The target was a histidine phosphatase family protein from Actinomycetes, with this sequence: MTALHIDLARVHDMLDDEGSDPTEFRVLVDRLWPRGVKKERLQHDDWDQDAAPSSDLRTAFHSGELDFEEFAGHYRRELDDSGAAQALRRRAIDAGATRLVLLFAAKDTEHTHAQVLRDAVAEAEAGD

The starting design was a minibinder of 64 residues: QESEEEREQYRAYFQARFPQLSGEEIMRVYTEVLAQLPAPESPDYDDDEAEAMIDLALAKLAAQ

All structures and binding effects here were model predictions, and experiments might show something different.

The first candidate changed the binder's Leu56 to Ile, in the third helix, where the leucine rested against the target's Thr59 and Ser63. The change was predicted to be helpful, and this candidate became the reference, the design to beat and to build on. Isoleucine touched the same two residues, so the contacts did not explain the gain, though its earlier branch point may have fitted that surface better.

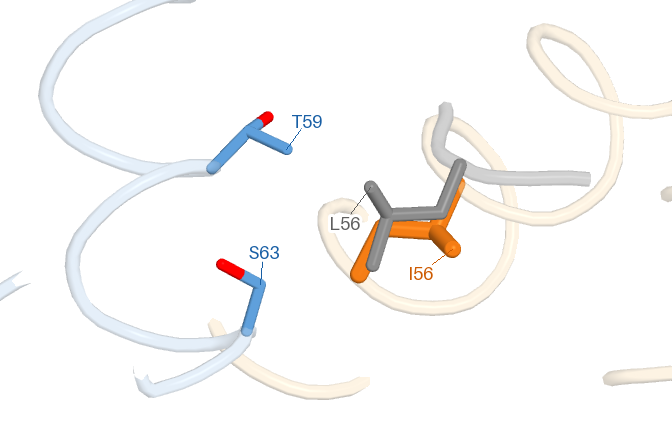
Leu56 to Ile beside the target's Thr59 and Ser63, with the old side chain gray, the new one orange and target residues blue. Only one of the repeated predictions is pictured each time, with dashes for its possible hydrogen bonds; only those that persist from model to model count as bonds in the text.

The next candidate combined Tyr13 to Gln in the first helix with Asp47 to Pro and Ile56 to Ala in the third. On the target, the tyrosine had touched Leu32 and hydrogen-bonded to Ser55 and Arg58, the aspartate had met Pro34 and the backbone of Arg35, and the isoleucine had covered Thr59 and Ser63. Together the changes were predicted to be harmless, but brought no advantage and were dropped. Gln13 kept the contacts with Leu32 and Arg58, Pro47 lay against the target's Ala105 and Ala106, and Ala56 had no lasting partner. Contacts also shifted elsewhere, so gains and losses may have cancelled.

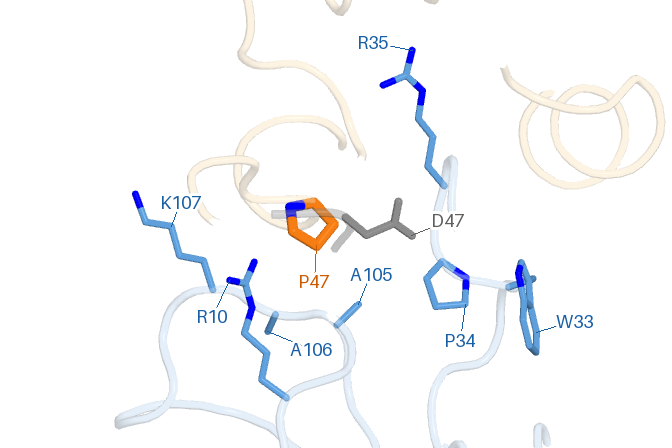
Asp47 to Pro, with target residues including Pro34, Arg35, Ala105 and Ala106.

Near the binder's amino terminus, Glu2 to Lys reversed the charge of a loop residue that had formed a salt bridge with the target's Arg35. The predicted effect was neutral, and the reference stood. Lysine found no stable contact, which suggested that this bridge, perhaps because it sat on a mobile chain end, was worth little.

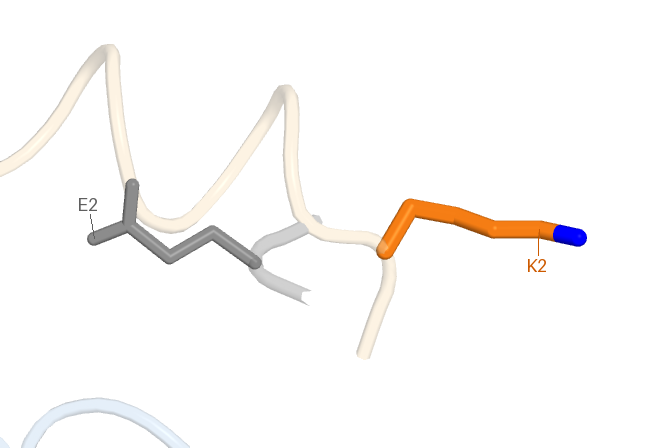
Glu2 to Lys, with the old binder laid onto the new pose and no target residue near enough to draw.

The target's Arg35 also touched Leu34 in the binder's second helix, and the following candidate changed Leu34 to Tyr. It came out as harmless in the prediction and was not kept. The ring still lay against Arg35, while the binder's Tyr45 lost its hydrogen bond to that arginine. There seemed to be room for extra bulk, but no net reward.

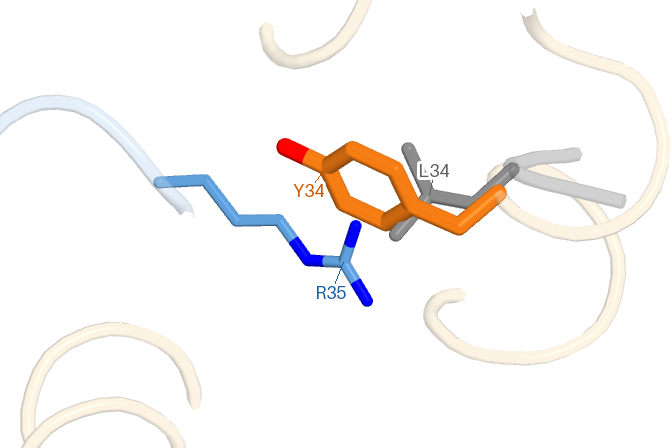
Leu34 to Tyr next to the target's Arg35.

Then came Pro43 to Tyr, in the loop before the third helix. The proline had touched the target's His12, and its backbone had hydrogen-bonded to the target's Arg10. Predicted binding hardly moved, so proline stayed. Tyrosine preserved both interactions and added packing and a hydrogen bond with the target's Asp13. A new hydrogen bond often does little more than replace one to water, which may have happened here.

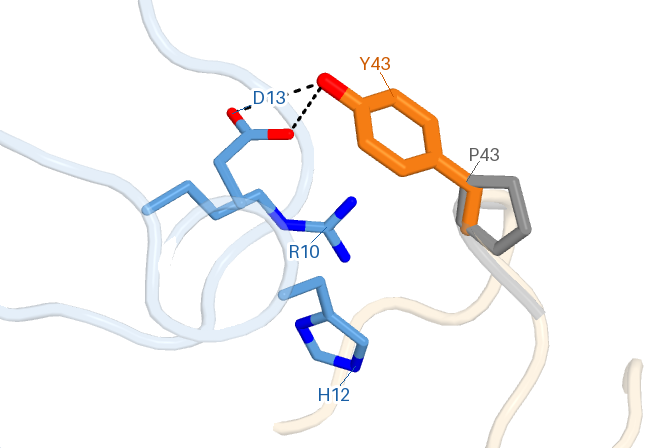
Pro43 to Tyr with the target's Arg10, His12 and Asp13.

Back in the first helix, Tyr13 to Lys replaced the ring that lay against the target's Leu32 and Ser55 and hydrogen-bonded to Ser55 and Arg58. This was predicted to be very harmful, and was discarded. The binder could no longer be placed reliably, leaving no new contacts to read. Since glutamine had been tolerated here, albeit alongside other changes, a positive charge near Arg58 seemed a likelier cause than loss of the ring alone.

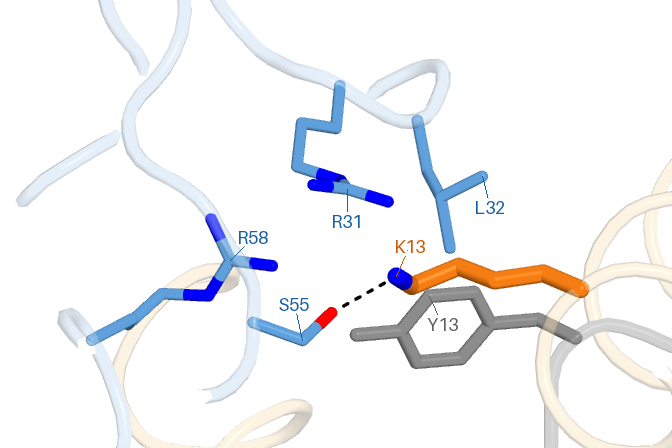
Tyr13 to Lys among the target's Arg31, Leu32, Ser55 and Arg58.

In the third helix, Glu49 to His altered a residue that had only grazed the target's His62. The change was predicted to be harmless, and the reference remained as it was. Both the new histidine and the binder's Met53 now settled against His62, but the closer contact apparently added too little to matter.

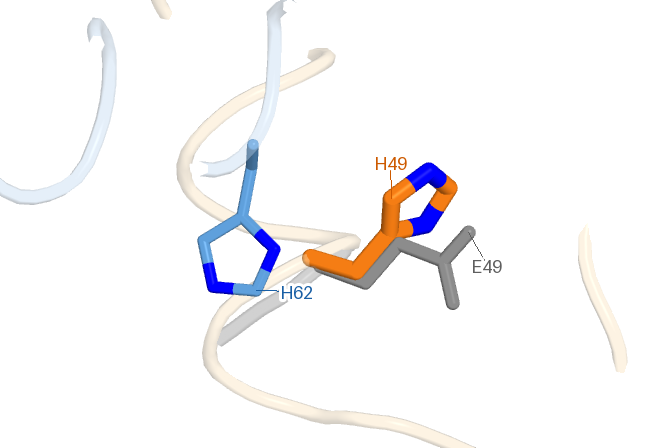
Glu49 to His beside the target's His62.

The next candidate made three changes: Glu2 to Asp, Tyr13 to His and Glu49 to Leu. On the target side, the first position had bridged to Arg35, the second had engaged Leu32, Ser55 and Arg58, and the third had scarcely reached His62. The set was predicted to be helpful and became the reference. Asp2 kept the salt bridge and also lay against Arg35, His13 retained Leu32 and the hydrogen bond to Ser55, and Leu49 rested on His62. New salt bridges joined the binder's Glu5 and Asp44 to the target's Lys39 and Lys107, respectively. Nonpolar packing on the His62 ring and the added charge pairs were plausible contributors, but no single change could take the credit.

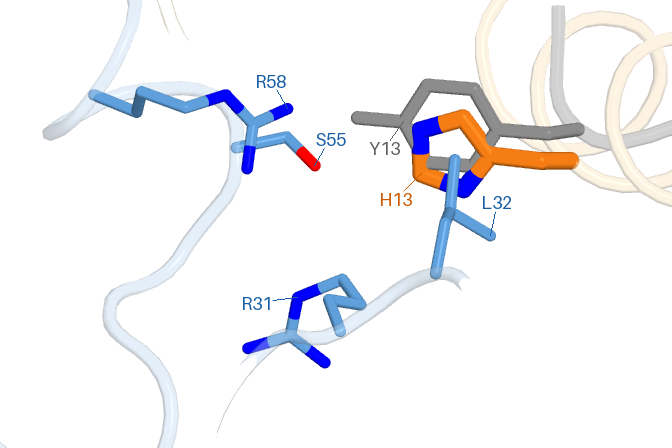
Tyr13 to His with the target's Arg31, Leu32, Ser55 and Arg58.

Asp55 to Leu followed, at a third-helix position that had only brushed the target's Thr59. The prediction was neutral, so the aspartate stayed. Leucine made contact with Thr59 and the target's His62, and the binder's Asp47 gained a salt bridge to the target's Arg35. However, the binder's Asp2 lost its own bridge and His13 lost its hydrogen bond, so better local packing may have been offset elsewhere.

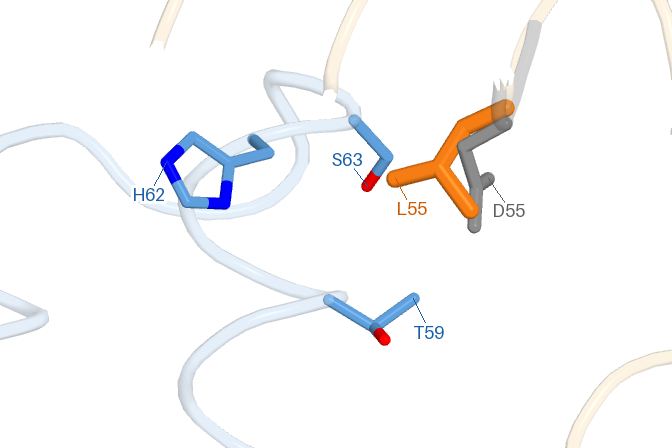
Asp55 to Leu near the target's Thr59, His62 and Ser63, with the old binder laid onto the new pose.

Leu34 to Val returned to the second-helix side chain lying against the target's Arg35. This change was predicted to be helpful and was carried forward. Valine still touched Arg35, and the binder's Tyr10 lost a hydrogen bond to the backbone of the target's Trp33, so the contacts offered no clear explanation. With tyrosine neutral and valine favored, a compact side chain may simply have accommodated the arginine more comfortably.

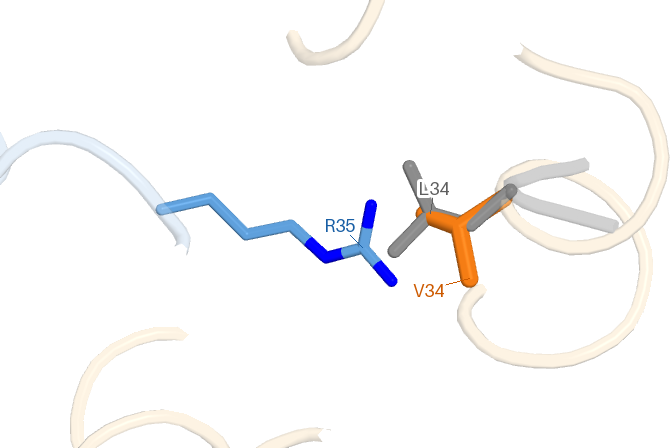
Leu34 to Val next to the target's Arg35.

With Val34 in place, another candidate restored three starting residues through Asp2 to Glu, His13 to Tyr and Leu49 to Glu. The outgoing residues had contacted the target's Arg35, Leu32 and His62, respectively. Going back was predicted to be harmful, and the reference held. Glu2 still made the salt bridge and Tyr13 met Leu32 and the target's Ser55, but Glu49 hardly reached His62. Looser packing at positions 2 and 49 may have been the cost. This supported the earlier trio as a group, again without separating its members.

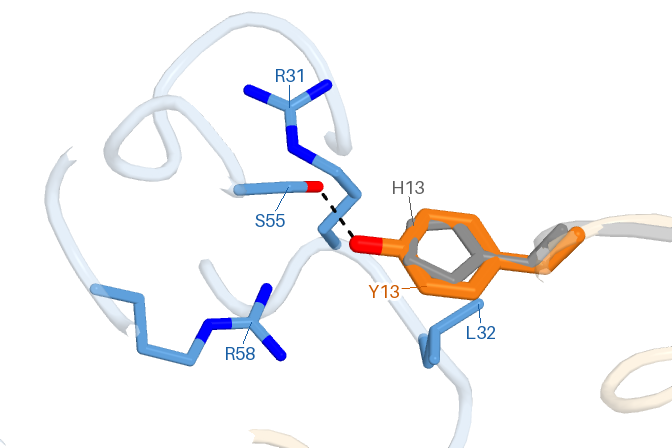
His13 to Tyr among the target's Arg31, Leu32, Ser55 and Arg58.

His13 to Ile and Arg17 to Asn, both in the first helix, were then combined with Pro40 to Ser in the loop. On the target, the histidine had touched Leu32, the arginine had lain against Ser55 and paired with Asp56, and the proline had met Arg35 and Gly36. In the prediction this combination was severely harmful, and it was set aside. No trustworthy bound arrangement emerged. Removing a salt bridge while loosening the loop could have been responsible, but the blame could not be divided.

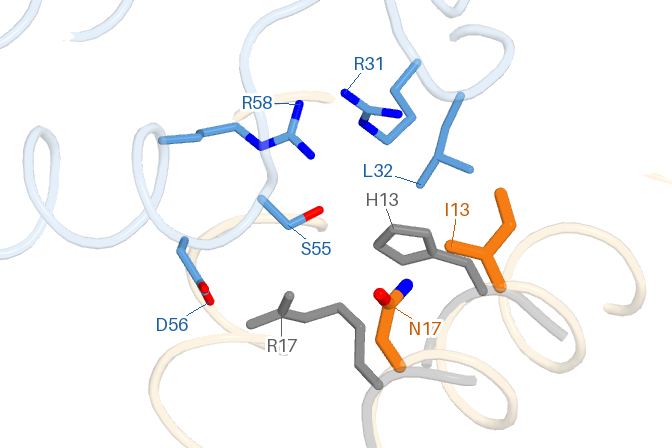
His13 to Ile and Arg17 to Asn, laid onto the earlier pose, near target residues including Leu32, Ser55 and Asp56.

Arg17 to Glu, made alone, reversed the charge that faced the target's Ser55 and Asp56. It was predicted to be harmful, so arginine remained. Glutamate hydrogen-bonded to Ser55, but the salt bridge was gone. The likely lesson was that the acidic Asp56 favored a positive partner, for which a hydrogen bond nearby was a poor substitute.

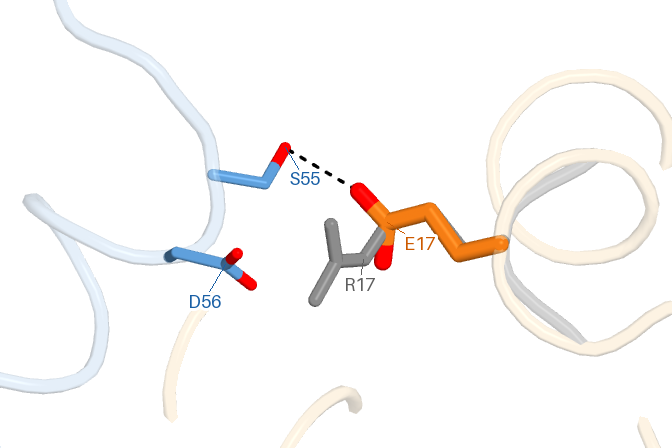
Arg17 to Glu beside the target's Ser55 and Asp56.

At the start of the third helix, Asp47 to Gln removed the charge from a residue that touched the target's Pro34 and Ala105 and hydrogen-bonded to the backbone of its Arg35. Predicted to be harmless but no better, the change was not adopted. Glutamine reproduced all of those contacts, suggesting that this position did not depend on a negative charge.

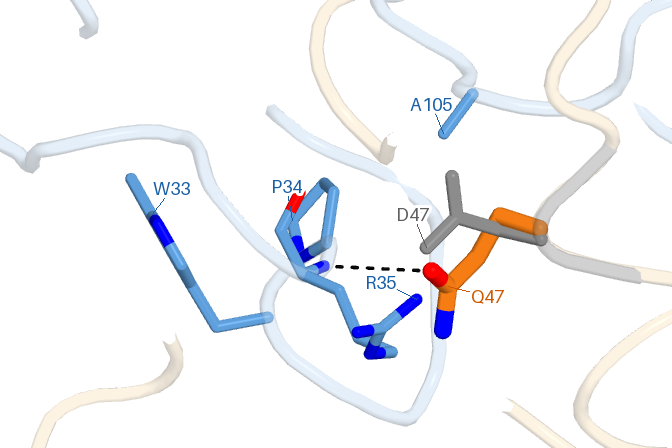
Asp47 to Gln with the target's Trp33, Pro34, Arg35 and Ala105.

One helical turn along, Glu51 to Ile replaced a side chain that leaned on the target's Leu32 and formed a salt bridge with its Arg58. The change was predicted to be helpful, and the candidate became the reference. Isoleucine lay against both residues, and the binder's Tyr10 and Asp46 gained hydrogen bonds to the target's backbone. The binder's Asp48 also no longer sat close to the like charge of the target's Asp30. Leu32 and the hydrocarbon stem of Arg58 probably offered a greasy patch where nonpolar packing was worth more than the charge pair.

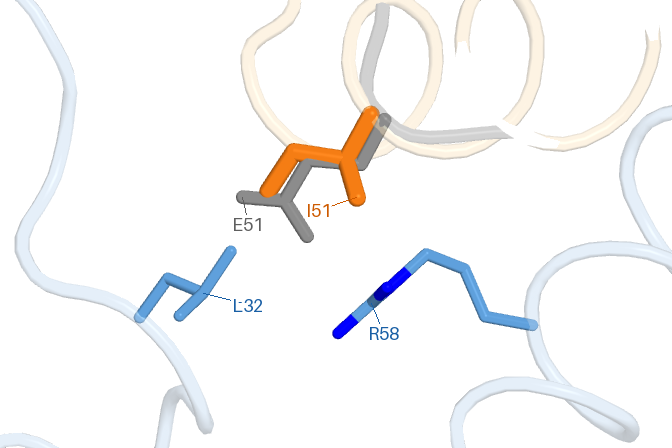
Glu51 to Ile beside the target's Leu32 and Arg58.

Another candidate joined Tyr30 to Trp in the second helix, Asp46 to Glu in the loop and Asp55 to His in the third helix. Tyr30 had hydrogen-bonded to the target's Arg35, and Asp55 to its Thr59, while Asp46 had touched the target's Ala106 and Lys107 and bonded to the latter's backbone. The predicted effect was strongly harmful, and the changes were rejected. Trp30 scarcely reached Arg35, and Glu46 kept only the packing against Lys107, although His55 packed and hydrogen-bonded with the target's Ser55, Asp56 and Thr59. The larger side chains may have disturbed closely fitted polar contacts, but none was tested alone.

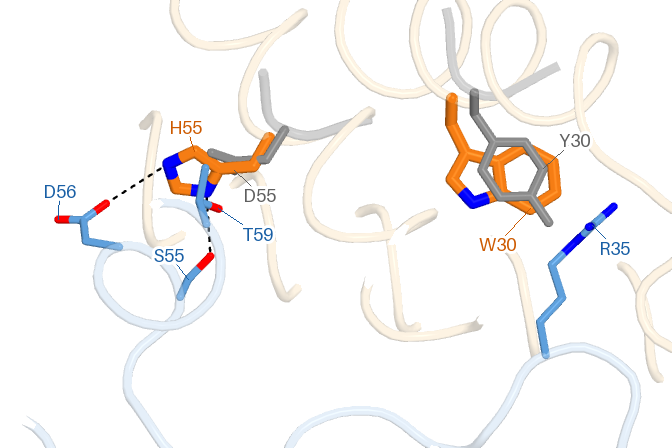
Asp55 to His and Tyr30 to Trp with the target's Arg35, Ser55, Asp56 and Thr59.

The best design overall therefore carried Glu2 to Asp, Tyr13 to His, Leu34 to Val, Glu49 to Leu, Glu51 to Ile and Leu56 to Ile. It was predicted to bind far better than the start, with a confidently modelled interface, and had this sequence: QDSEEEREQYRAHFQARFPQLSGEEIMRVYTEVVAQLPAPESPDYDDDLAIAMIDIALAKLAAQ

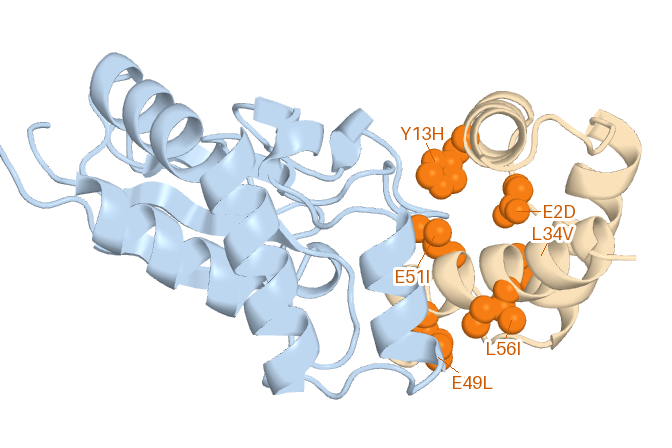
The whole final complex, with the target pale blue, the binder pale orange and side chains that differ from the start as orange spheres.

So what did this target want from a binder? The predictions favored branched nonpolar side chains along the third helix: isoleucine at 51 against the target's Leu32 and Arg58, isoleucine at 56 against its Thr59 and Ser63, and, with less certain credit, leucine at 49 against its His62. They favored a compact valine at 34, which joined the binder's Asp2, Tyr10, Tyr30, Pro40 and Tyr45 around the target's Arg35. In the first helix, they favored a positive residue at 17 facing the target's Asp56, and an uncharged polar one, such as histidine, at 13 beside its Leu32.

The predictions argued against lysine at binder position 13 and glutamate at 17, against introducing Ile13, Asn17 and Ser40 together, and against enlarging positions 30, 46 and 55 at once. Extra contacts alone, as with tyrosine at 43 or leucine at 55, were not enough to improve predicted binding.